User: The target is the NIF system FeS cluster assembly NifU N-terminal domain-containing protein from Pediococcus stilesii: MLESYTHQVELRNVECGDSFQVFALVEERQIKKISFVGEGCIISKASASMMIDSIHGTKIENIQKQVENFQNMILNKPFDENSLGDLVAFKSLNQFPTRVRCGMLPWHALIQILEEINE

The starting binder is a nanobody, numbered sequentially along its chain: EVQLQASGGGLVQAGGSLRLSCAASGSLSDGYWRAWYRQSPGKERELVAKSNHRGSEVADSVKGRFTISNDAAKNTVDLQMNSLKPEDTAVYYCNAFREFTIAGLEITYSVWGQGTQVTVSS

Where does it sit?

Model: Every structure and binding effect here is predicted; nothing is measured. The binder's CDR3 runs along a target strand, with E106, T108, S110 and framework W112 pairing backbone to backbone with target R12, E10, Q8 and T6. The intervening binder residues, L105, I107 and Y109, face that strand, and L105 and Y109 also reach a neighbouring helix.

User: The first step is S29D+L105I. What happens?

Model: Binder S29, in CDR1, has no lasting contact, while binder L105 rests against target N13, L105 and H108. Predicted binding is much stronger, making this the incumbent, or best design so far. D29 still has no steady partner, and I105 trades N13 for L11. Binder E1 and V2 gain hydrogen bonds to target R29 and E116, while Y32 and R98 let go of E116. Isoleucine may suit the leucine patch, but neither swap is tested alone.

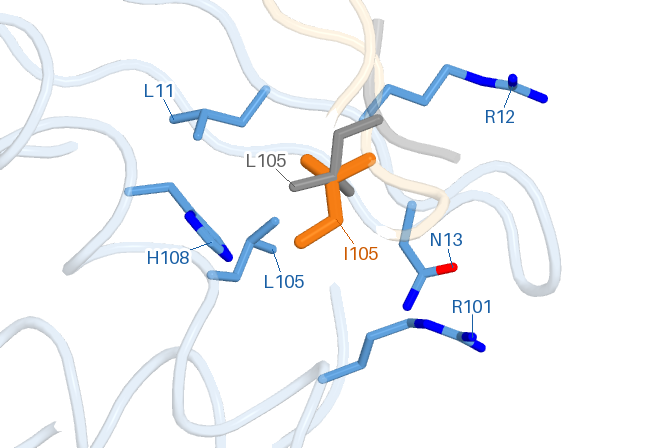
L105I near target L11, L105 and H108, with the old side chain gray, the new one orange and target residues blue. In every panel, a dashed line is a polar contact in that particular model; the description keeps to bonds found in a majority of the models.

User: What about I105L+Y109R?

Model: Binder I105 touches target L11, L105 and H108, and Y109 lies among H7, V9, Q112, I113 and E116. The pair is predicted to be strongly deleterious, and no reliable pose emerges. A charge beside V9 and I113 could be costly, though the return to leucine may also contribute.

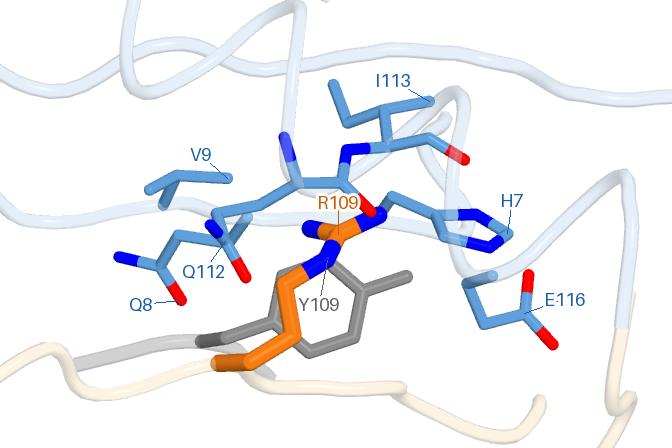
Y109R laid onto the earlier pose, near target V9, I113 and E116.

User: And G104K+I105V?

Model: Binder G104 hydrogen-bonds through its backbone to target V14, next to I105 on the leucine patch. Predicted binding is much weaker. K104 keeps that bond and adds a salt bridge to target E15, while V105 loses H108. The smaller valine or the loss of glycine's flexibility may outweigh the new charge pair.

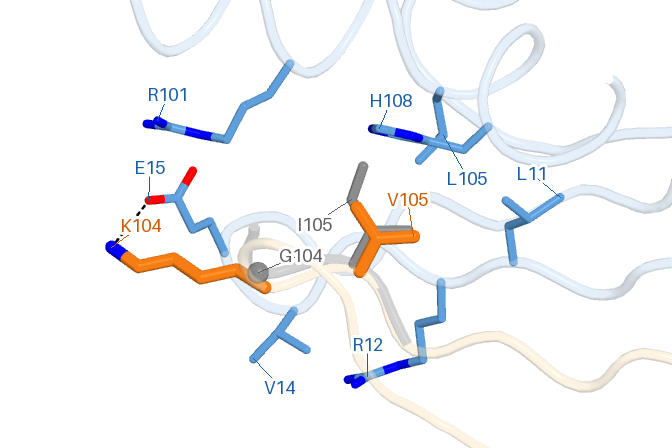
G104K+I105V near target V14, E15, L11 and H108.

User: What does Y109E do?

Model: It replaces the binder ring lying between the target's strand and helix. The swap is predicted to be strongly deleterious, with no dependable placement. Glutamate would probably put a negative charge near target E116 and leave V9 and I113 poorly covered.

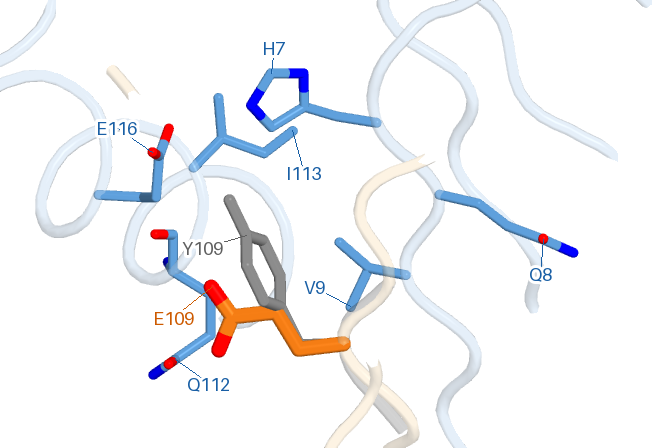
Y109E laid onto the earlier pose, near target V9, I113 and E116.

User: How about Y109F?

Model: This removes only the hydroxyl from the same ring, between target H7, V9 and the helix. Predicted binding is much weaker, and the pose is uncertain. The incumbent's contacts do not explain so large an effect.

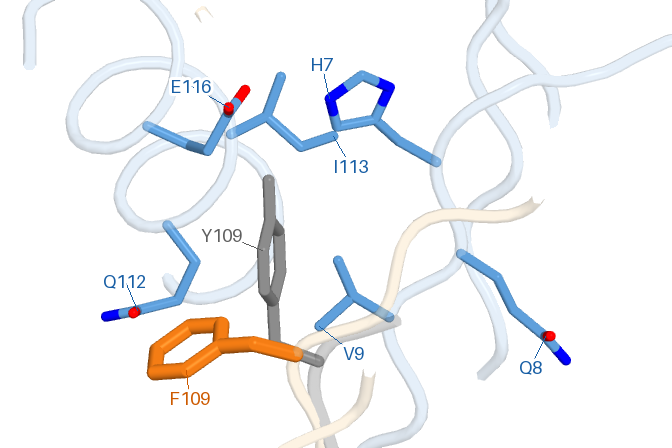
Y109F laid onto the earlier pose, near target H7, V9 and Q112.

User: What comes of E106D+T108Q?

Model: Both binder residues pair with the target strand. E106 also forms a salt bridge with R12 and touches V14, and T108 leans on E10. Together the swaps are predicted to be strongly deleterious, leaving no trustworthy pose. Aspartate and glutamine favor strand geometry less than the residues they replace, which may loosen the pairing.

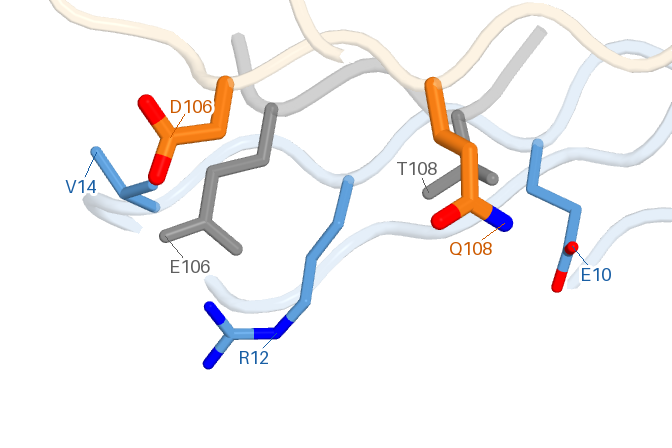
E106D+T108Q laid onto the earlier pose, near target E10, R12 and V14.

User: And I107Y?

Model: Binder I107 sits against target L11. Predicted binding is weaker. Tyrosine keeps L11 and reaches target H108 and Q112, so extra contact is no guarantee of improvement. A compact aliphatic side chain may simply fit better.

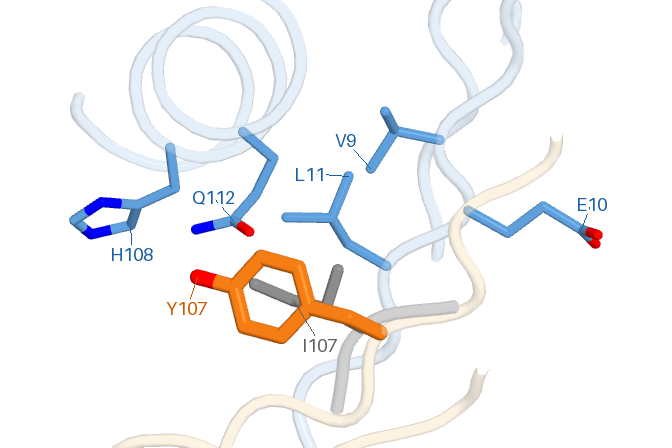
I107Y near target L11, H108 and Q112.

User: What about I105P+S110V?

Model: Binder I105 covers the leucine patch, and S110 touches target Q8 and pairs with its backbone. The combination is predicted to be strongly deleterious, and no settled pose is found. Proline may distort the entry into the paired strand, but its effect cannot be separated from valine's.

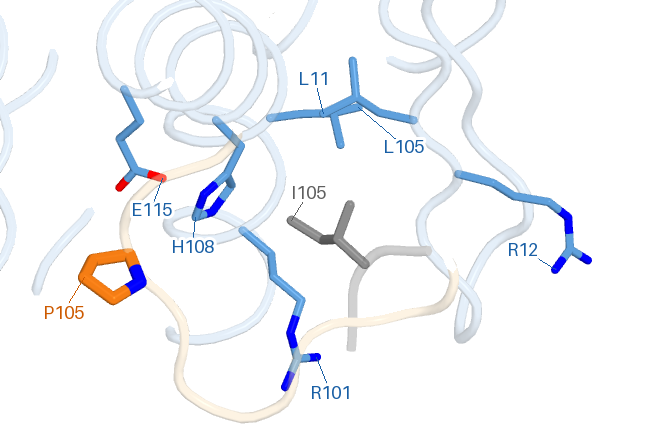
I105P laid onto the earlier pose, near target L11, L105 and H108.

User: How does T108H+S110K fare?

Model: These small binder residues lie across from target E10 and Q8, bonded through their backbones. Predicted binding is much weaker, without a reliable pose. Larger side chains might disturb the pairing, though either swap could be responsible.

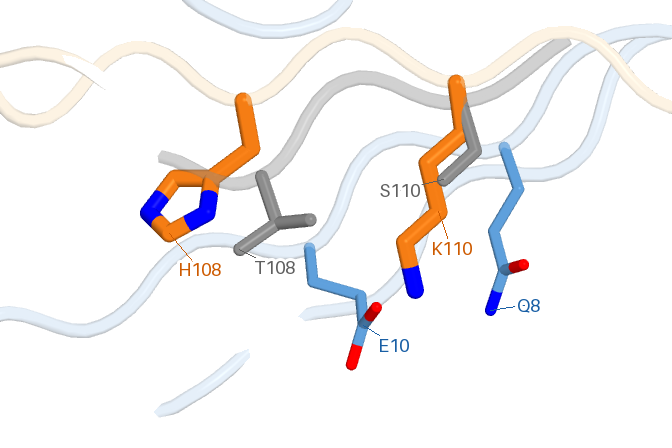
T108H+S110K laid onto the earlier pose, near target Q8 and E10.

User: And I105Y+E106W?

Model: Binder I105 contacts target L11, L105 and H108, while E106 touches V14 and holds R12 by backbone bond and salt bridge. The pair is predicted to be beneficial and becomes the incumbent. Y105 lies against target L11, R12, N13 and L105. W106 keeps just the backbone bond, so the salt bridge appears dispensable. Nearby, target H7 now meets binder V111 in place of Y109.

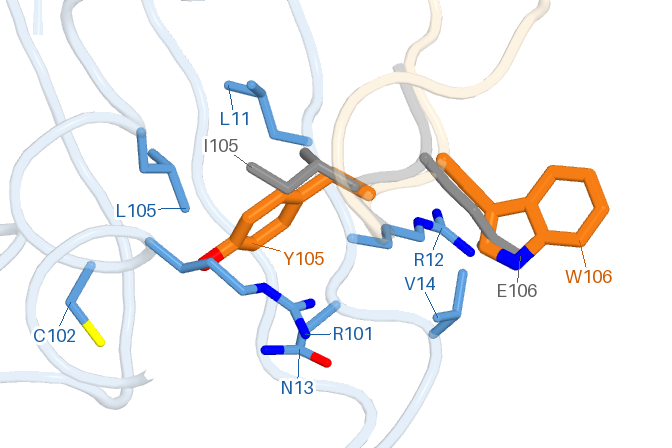
I105Y+E106W near target L11, R12, N13 and L105.

User: What if Y105I follows?

Model: That removes the binder ring from target L11, R12, N13 and L105 while keeping W106. It is predicted to be neutral, so Y105 stays. I105 touches target L11, R101 and L105, and binder Y109 regains H7. This suggests that W106 drives the previous gain, perhaps through tryptophan's preference for strands, since its contacts offer no explanation.

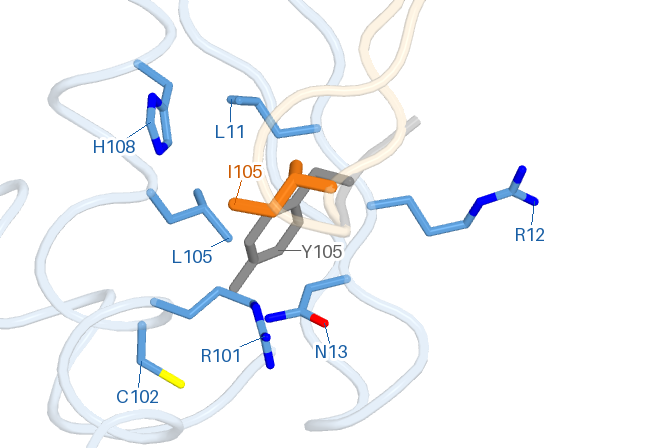
Y105I near target L11, R101 and L105.

User: What does Y109F do in this incumbent?

Model: Here binder Y109 contacts target V9, Q112, I113 and E116, and hydrogen-bonds to E116. Predicted binding is stronger, and F109 is carried forward. Phenylalanine gives up the hydrogen bond, keeps the packing and picks up H7. The same swap is strongly deleterious in the earlier prediction, so its effect seems to depend on binder positions 105 and 106, which may change how the ring is seated.

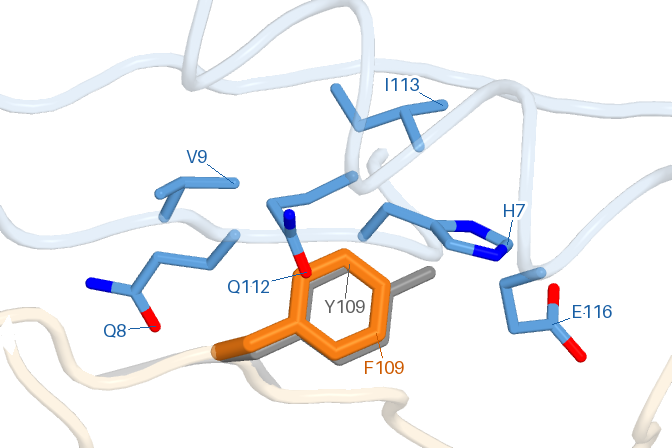
Y109F near target H7, V9, I113 and E116.

User: What about W106D+I107Y?

Model: Binder W106 pairs with the backbone of target R12, and I107 touches L11. The swaps are predicted to be strongly deleterious, with no credible pose. I107Y already carries a predicted cost alone, and aspartate may add to it by destabilizing the strand.

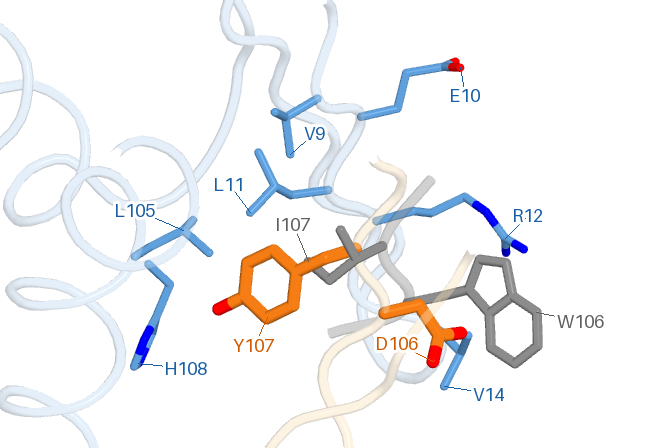
W106D+I107Y laid onto the earlier pose, near target L11, R12 and V14.

User: And F100N+G104H?

Model: Binder F100 rests on target Q112, while G104 only grazes R12, N13 and V14. Predicted binding is much weaker. N100 has no lasting contact, H104 hydrogen-bonds to target R101 and the V14 backbone, and binder T108 stops packing against E10. Losing either the ring or the flexible glycine could account for the result.

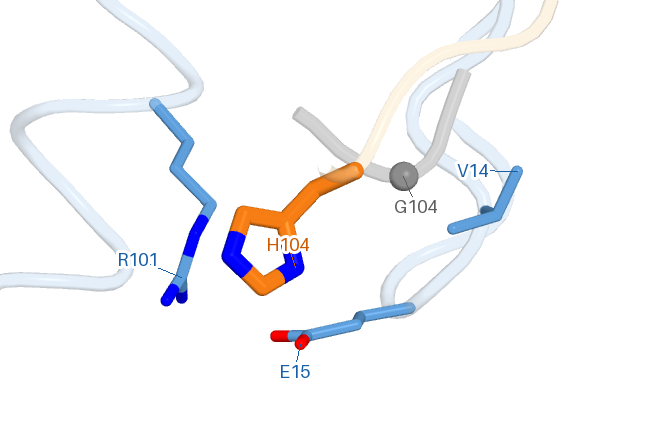
G104H near target V14, E15 and R101.

User: How does Y105I behave with F109 present?

Model: Binder Y105 now lies against target R12, N13 and L105. This time the swap is predicted to be strongly deleterious. The pose shifts, placing I105 on target I52, and binder E1 loses its backbone bond to E119. Both designs combining I105 with F109 fare poorly, which suggests that F109 needs Y105 to help hold the loop in place.

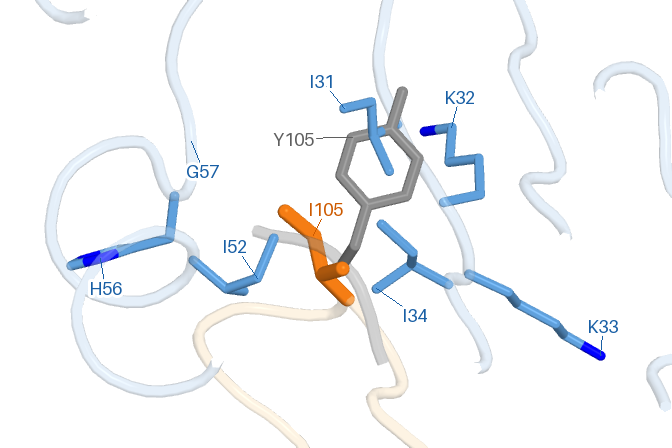
Y105I with the old binder laid onto the new pose, near target I31, I34 and I52.

User: And I107Y in this setting?

Model: Binder I107 still sits on target L11. Predicted binding is again weaker. Y107 contacts target V9, L11 and H108, while binder T108 loses its packing on E10. The larger ring may nudge the neighbouring strand out of its preferred fit.

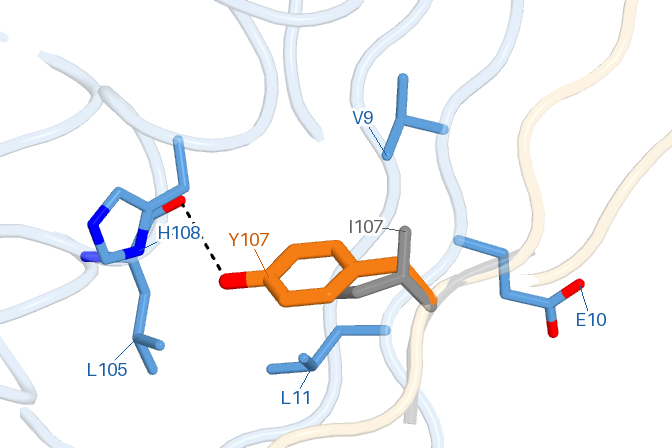
I107Y near target V9, L11 and H108.

User: Which design is best overall?

Model: It is the one carrying S29D+L105Y+E106W+Y109F, with a confidently modelled interface and much stronger predicted binding than the start: EVQLQASGGGLVQAGGSLRLSCAASGSLDDGYWRAWYRQSPGKERELVAKSNHRGSEVADSVKGRFTISNDAAKNTVDLQMNSLKPEDTAVYYCNAFREFTIAGYWITFSVWGQGTQVTVSS

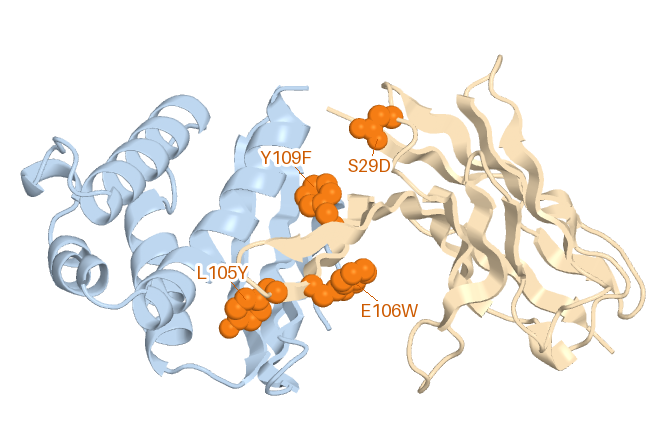
The final complex, with the target pale blue, the binder pale orange and side chains that differ from the start as orange spheres.

User: So what does this target want from a binder?

Model: The predictions favor a CDR3 that extends the target's sheet, with binder positions 106, 108, 110 and 112 pairing to target R12, E10, Q8 and T6. Tryptophan is preferred at 106 over the salt-bridging glutamate. Small T108 and S110 are worth keeping, although their replacements appear only in paired swaps.

On the side facing the helix, the predictions favor isoleucine at binder 107 against target L11, and an aromatic ring at 109 among target H7, V9, Q112, I113 and E116. Phenylalanine is preferred there only alongside Y105, which covers target R12, N13 and L105. At the edges, binder F100 and I102 rest on target Q112 and H108, and the binder's N-terminus bonds to R29, E116 and E119.

The predictions argue against a charge at binder 109, tyrosine at 107, and I105 combined with F109. Less certainly, since they come with other swaps, they disfavor proline at 105, aspartate at 106 and bulky replacements for G104. A swap needs judging together with its neighbours, because the same change can have opposite predicted effects in different settings.